Scientist: The target is an IrrE N-terminal-like domain-containing protein.

Target sequence: MQKLMEHAALLGCRVYFLPLHEGMYGYLATGQDVVINSRLPEGFQREVLAHELGHVHYGHDLRTRHDSPRDETRADMYAARLLIEPIEYAIAESLHDGCHPSIAGELRVSRKMLKIWLQWMKGKAA

Starting binder: MDIEKFLDEVSPEDAIEVLKEEYEESGNIHSIFLAGVDYLKDNKPELSQKESDVYFLATIKKVLAEYGNDNYHIYWKDEN

Co-folded model of the target and the binder:
Amino acid sequence: MQKLMEHAALLGCRVYFLPLHEGMYGYLATGQDVVINSRLPEGFQREVLAHELGHVHYGHDLRTRHDSPRDETRADMYAARLLIEPIEYAIAESLHDGCHPSIAGELRVSRKMLKIWLQWMKGKAA
Amino acid sequence: MDIEKFLDEVSPEDAIEVLKEEYEESGNIHSIFLAGVDYLKDNKPELSQKESDVYFLATIKKVLAEYGNDNYHIYWKDEN
Repeated sequence: MQKLMEHAALLGCRVYFLPLHEGMYGYLATGQDVVINSRLPEGFQREVLAHELGHVHYGHDLRTRHDSPRDETRADMYAARLLIEPIEYAIAESLHDGCHPSIAGELRVSRKMLKIWLQWMKGKAA
Repeated sequence: MDIEKFLDEVSPEDAIEVLKEEYEESGNIHSIFLAGVDYLKDNKPELSQKESDVYFLATIKKVLAEYGNDNYHIYWKDEN
């Protein structure tokens, strides 16, 4: 969490943790205020924050309330890069013999985020 | 669910006014999200979770729009 909070500050964001409506993971307002649902598990709170920081980083148009799969994909990719350090991945991969569920557990991220990060690494190496 | 029919039947107008008053008193736009949770709990406990989600969103979005605040992203759980 501390690393993500420092990154939020560099982007000019203020981060709040509030007990939001059950169906709401979080929200990003005015491009600078990020609110995370404090009712979520801590690991998922980190993933939600990283996702919203992706929207801030890319300057996505928040006025569109319609589905924007491209913007969501880019935000998820950015989040994965914030959550997973390449050196820590390499260590976890060696320790767990390439077993993705075990690697995700070691890195304390969701399997979804690990999959996204691996896709980004594969595209970068190409 | 027919969202337009539902909102016509339950009309969020009273909730909108309550949340507008909360925002004007607090000066903090984030307070309306908490006030919205409390309003539903206190005044609409009969709504299903899906109905509660729709009601909450319609109310919040209307309040934000009335104060000219349309620059926001709400991250909902992916439920199918």

The structures, and every call on whether binding rises, falls or holds, are computed rather than measured.

Which way does affinity move with the binder change Q49E?

Colleague: It is predicted to stay put. Q49, on the binder's fourth helix, only grazes the target's H21, E22 and G23 loop. Glutamate puts a negative charge near the target's E22, but apparently costs little at this fringe position. The starting design remains the baseline.

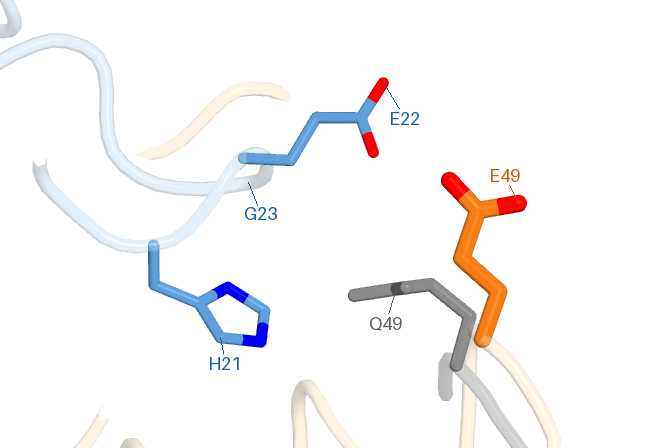
Q49E beside target H21, E22 and G23, with the old side chain gray, the new one orange and target residues blue. Each close-up shows one of several predicted models, with close polar atoms joined by dashes; the description keeps to bonds found in a majority of the models.

Scientist: Does the Y72W mutant bind more or less avidly than the baseline?

Colleague: About equally, by prediction. Y72, on the binder's strand, brushes target L28, A29 and L62. Tryptophan packs against target Y27 and A29 and gains a backbone hydrogen bond with L62. However, binder H30 and L34 lose packing on target V35 and L18, respectively, which may cancel the benefit. We keep tyrosine.

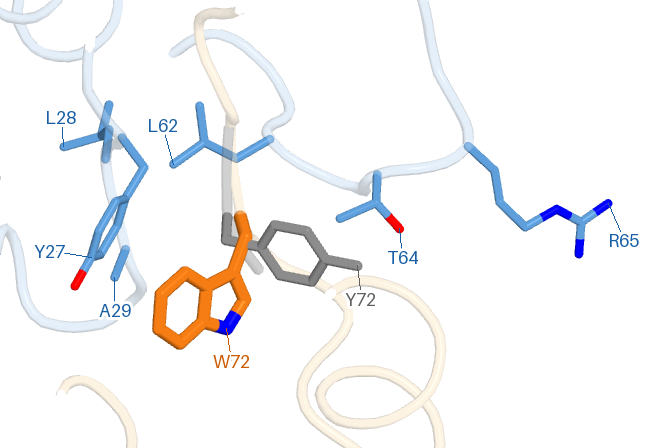
Y72W with target Y27, L28, A29, L62, T64 and R65.

Scientist: What is your verdict on I74N?

Colleague: Very unfavourable, with computed binding falling sharply. I74, also on the binder's strand, rests against target M24. The asparagine mutant has no reliably modelled placement, so its contacts are unknown. A small polar amide is probably a poor partner for methionine, and isoleucine stays.

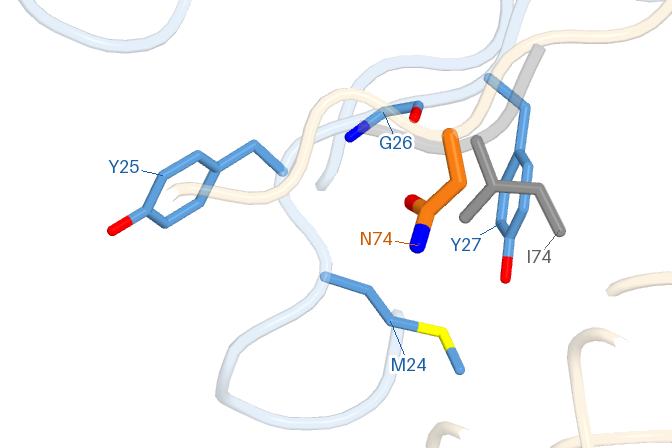
I74N with target M24, Y25, G26 and Y27.

Scientist: If the binder carries F56Y, does binding get stronger?

Colleague: Yes, it is predicted to strengthen. Both rings sit on the binder's fourth helix against target H21 and M24, while binder H30 loses contact with target V35. The added hydroxyl shows no hydrogen bond to the target, so the contacts don't explain the gain. F56Y joins the baseline.

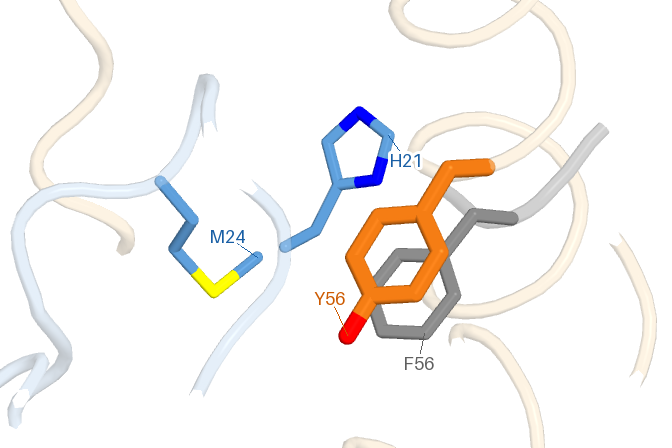
F56Y beside target H21 and M24.

Scientist: Where does Q49A take the affinity?

Colleague: Nowhere much, in the predictions. Alanine gives up glutamine's light touch on target H21 and E22. Binder N71 gains packing on target T30, while binder Y56 loses it on M24. Glutamine seems to contribute little here, and the baseline is unchanged.

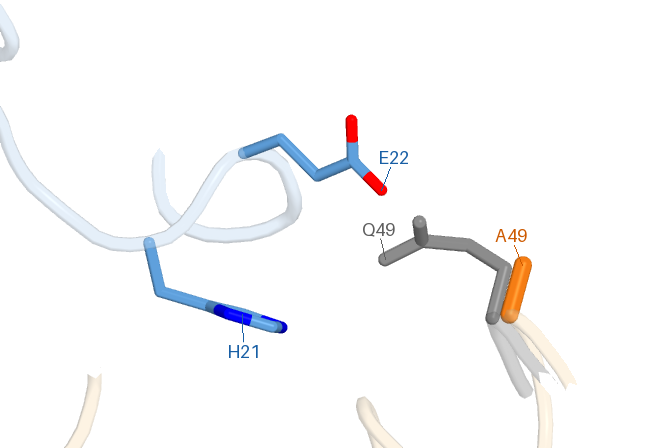
Q49A near target H21 and E22.

Scientist: Is the D78Q mutant a tighter or looser binder?

Colleague: Neither, as modelled. D78, in the binder's tail, forms a salt bridge with target K112. Neutral glutamine loses it and merely skims target Y25. The bridge may be worth little because water competes for exposed charges. We leave D78 in place.

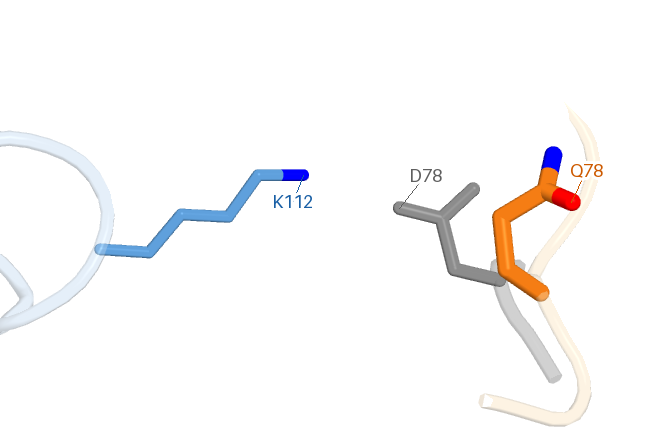
D78Q near target K112.

Scientist: How do you judge Y56R?

Colleague: It is highly unfavourable for predicted binding. The binder's tyrosine lies against target H21, and with arginine no dependable arrangement of the complex emerges. Since phenylalanine and tyrosine both serve, I infer that this spot prefers an aromatic ring to a flexible, charged chain. Y56 stays.

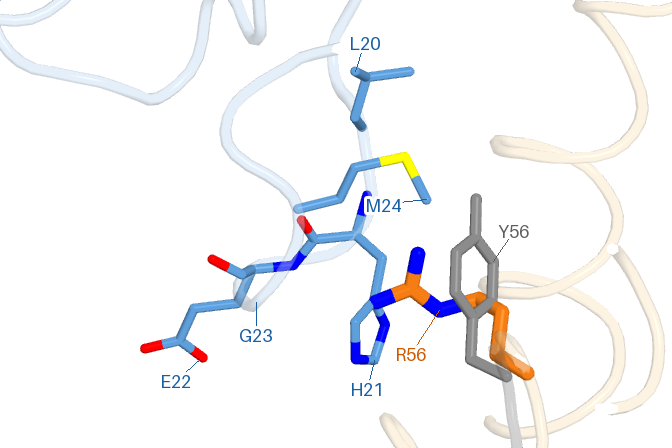
Y56R laid onto the earlier design's pose, with target L20 through M24.

Scientist: Would Y72I strengthen binding?

Colleague: Yes, the computed binding improves. Where tyrosine makes only glancing contacts, isoleucine packs against target Y27 and A29, and its backbone hydrogen-bonds with target L62 and T64. Binder V37, Q49 and H73 also gain packing on target L20, E22 and L62, respectively.

Tryptophan reaches Y27 and A29 too, without a net gain. Isoleucine's compact, beta-branched shape favours strands and may let the surrounding interface settle better. The baseline now carries F56Y and Y72I.

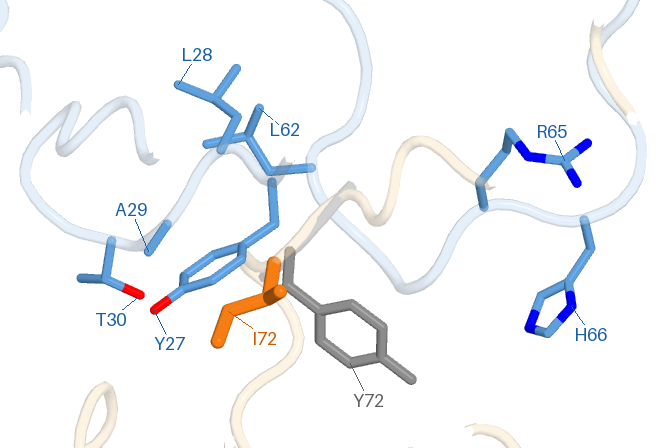
Y72I with target Y27, L28, A29, T30, L62, R65 and H66.

Scientist: In which direction does H73T shift affinity?

Colleague: Steeply downward, by prediction. H73, on the binder's strand, packs against target H55 and L62, hydrogen-bonds to target E72, and pairs its backbone with L28 and L62. Threonine keeps only the L28 pairing, and binder D70 and I72 lose backbone bonds to target R63 and L62. It is probably too short to replace a ring that both packs and hydrogen-bonds. We retain histidine.

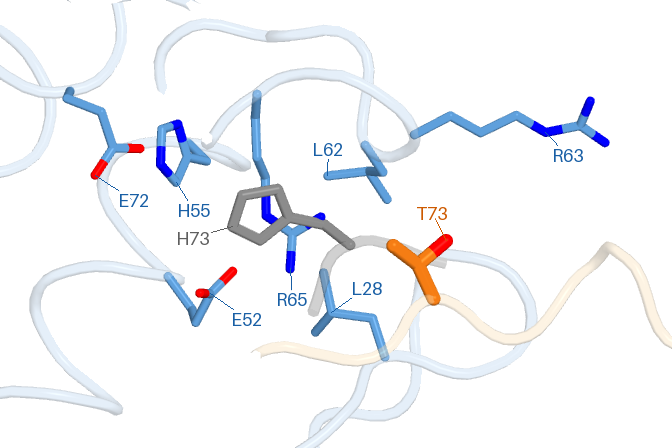
H73T with target L28, E52, H55, L62, R63, R65 and E72.

Scientist: Does F33Y bind more or less avidly than the baseline?

Colleague: Much less avidly, the modelling suggests. F33, on the binder's third helix, nestles against target M24 and Y27. The mutant's position on the target is too uncertain to read contacts from. Perhaps this site has neither room nor a polar partner for the hydroxyl, although the same swap helps at binder position 56. F33 stays.

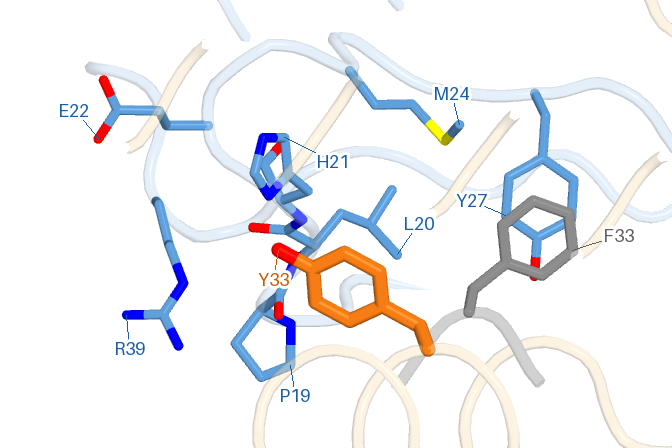
F33Y laid onto the earlier design's pose, with target P19, L20, H21, E22, M24, Y27 and R39.

Scientist: What verdict does Q49K get?

Colleague: Favourable, with predicted binding going up. The binder's glutamine packs on target E22 in this baseline, whereas lysine only brushes it. Binder D70 trades a backbone bond to target R63 for one to T64, and binder D53 now lies near E22, like charge beside like. Lysine's positive charge may ease that acidic neighbourhood, but no salt bridge appears, and glutamate at 49 carried no clear penalty, so this is tentative. Q49K joins F56Y and Y72I in the baseline.

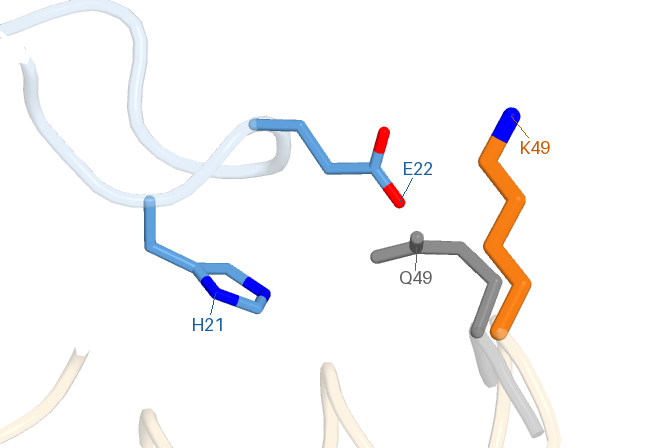
Q49K beside target H21 and E22.

Scientist: With D53S, does the binder hold on more strongly?

Colleague: No, it is expected to weaken greatly. D53, on the binder's fourth helix, hydrogen-bonds to target H21. Serine removes the like charge near E22 but hardly reaches H21. Binder S52 picks up a bond to H21, yet binder K61, D70 and I72 each lose a contact with target T64. Aspartate's bond seems to outweigh any repulsion, so it stays.

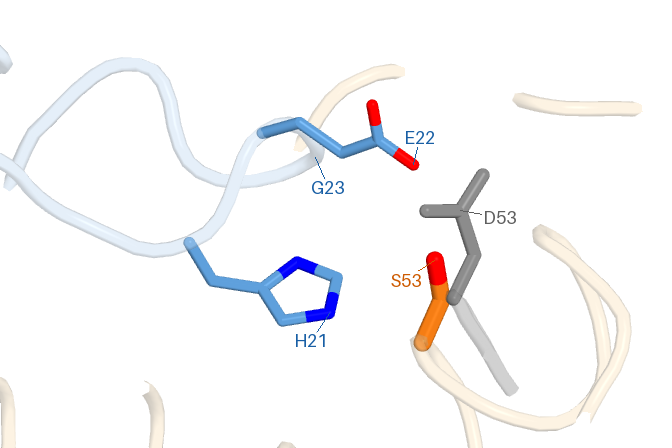
D53S with target H21, E22 and G23.

Scientist: Which way does affinity go with D53E?

Colleague: Far down, as computed. Glutamate preserves the charge but is one carbon longer, and it leans on target H21 without hydrogen-bonding to it. Again binder S52 bonds to H21, and the same contacts with target T64 disappear. This suggests that reach and geometry matter beyond charge alone. We keep D53.

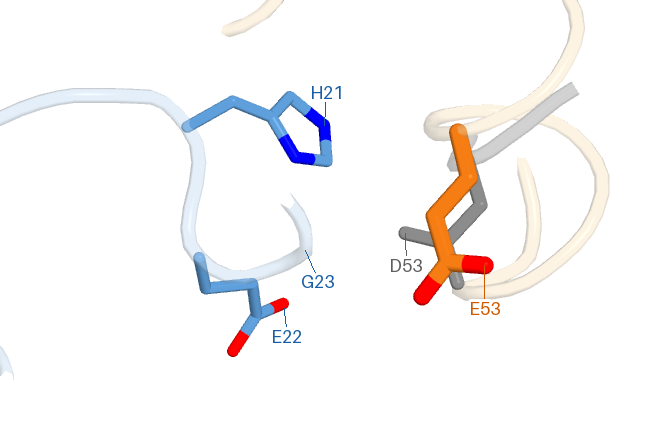
D53E with target H21, E22 and G23.

Scientist: Is the I74V mutant more or less avid?

Colleague: It is predicted to be far less avid. Valine still packs on target M24, and binder H30 and Y56 regain packing on target V35 and M24, but binder D70 and I72 lose hydrogen bonds to target T64. The local contacts don't account for so large a drop. Taken with asparagine, it hints that isoleucine's full hydrophobic bulk helps seat the strand. I74 remains.

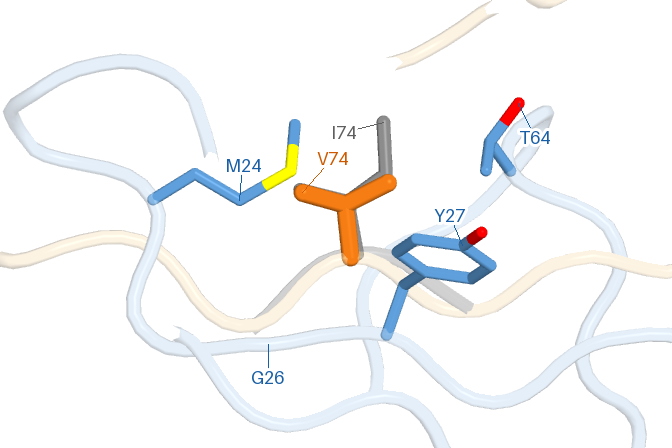
I74V with target M24, G26, Y27 and T64.

Scientist: How would you rate H30W?

Colleague: Strongly unfavourable in the predictions. H30, on the binder's third helix, packs against and hydrogen-bonds to target Y27 and D33. Tryptophan packs on Y27 and A29 but makes neither bond. Binder D53 also loses its bond to target H21, and K61 and D70 lose contacts with target T64. The bigger ring probably nudges the binder out of position, so histidine stays.

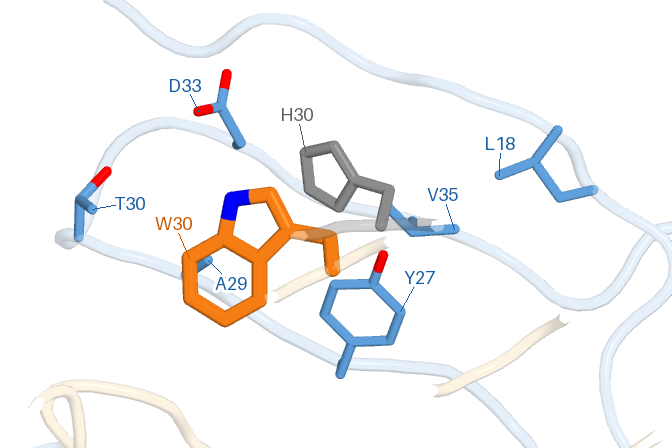
H30W with target L18, Y27, A29, T30, D33 and V35.

Scientist: Does binding get stronger with L64F?

Colleague: No, modelled binding gets much weaker. L64, on the binder's fourth helix, just skirts target T64, while phenylalanine lightly touches target Y27 and A29. Binder F33 and N71 gain contacts, but binder K61 loses its packing and D70 its backbone pairing with target T64. The ring may disturb the binder's own packing while adding little interface. We keep leucine.

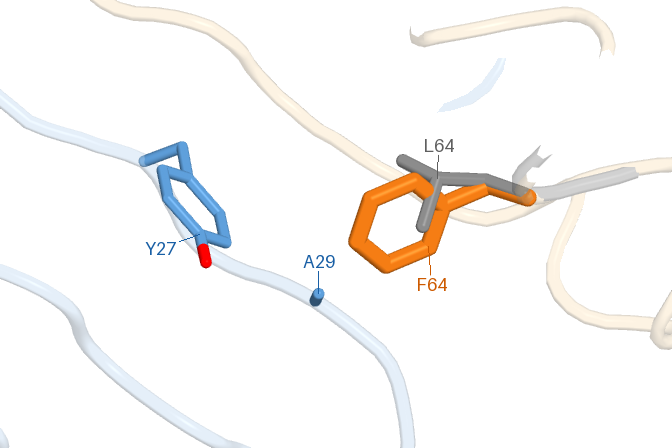
L64F near target Y27 and A29, with the old binder laid onto the new pose.

Scientist: Where does affinity move with D53V?

Colleague: Sharply downward, by prediction. Valine packs against target H21, but its side chain cannot hydrogen-bond. As with serine and glutamate, binder S52 bonds to H21 instead and contacts with target T64 are lost. Aspartate's own bond to H21 plausibly helps align the wider interface, and D53 stays.

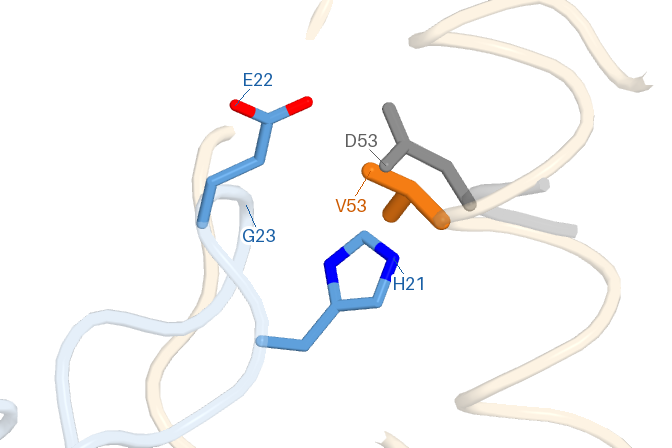
D53V with target H21, E22 and G23.

Scientist: Which design comes out best overall?

Colleague: The one carrying Q49K, F56Y and Y72I. It is predicted to bind far better than the start, with a confidently modelled interface.

Final binder: MDIEKFLDEVSPEDAIEVLKEEYEESGNIHSIFLAGVDYLKDNKPELSKKESDVYYLATIKKVLAEYGNDNIHIYWKDEN

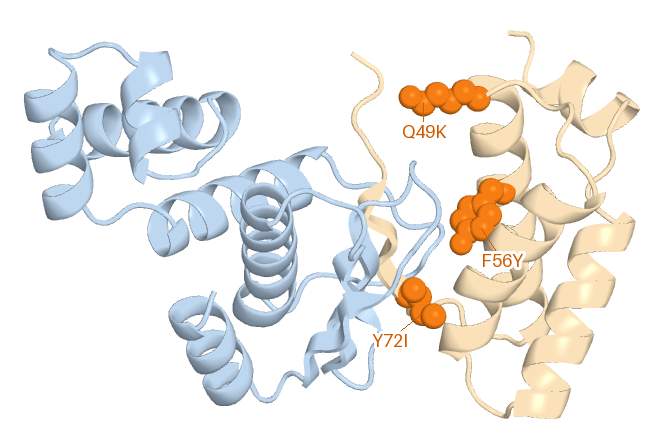
The whole final complex, with the target pale blue, the binder pale orange and side chains that differ from the start as orange spheres.

Scientist: What does this target want from a binder?

Colleague: The predictions favor a binder strand and its flanking loops pairing backbones with target G23 to T30 and with L62 and T64. On that strand they favor compact isoleucine at 72 against target Y27 and A29, histidine at 73 for target E52, H55 and E72, and isoleucine at 74 against M24. Binder Y75 and W76 also pack extensively, though neither was varied.

On the binder's helices, they favor histidine at 30 bonding to target Y27 and D33, phenylalanine at 33 against M24 and Y27, and both aspartate at 53 and tyrosine at 56 facing H21. Binder positions 49 and 78 look more forgiving, with lysine preferred at 49.

They argue against enlarging binder residues 30, 33 or 64, shrinking 73 or 74, putting arginine at 56, or giving up the bond from D53 to target H21. Even conservative swaps can be costly, and new packing seldom makes up for lost hydrogen bonds in these predictions.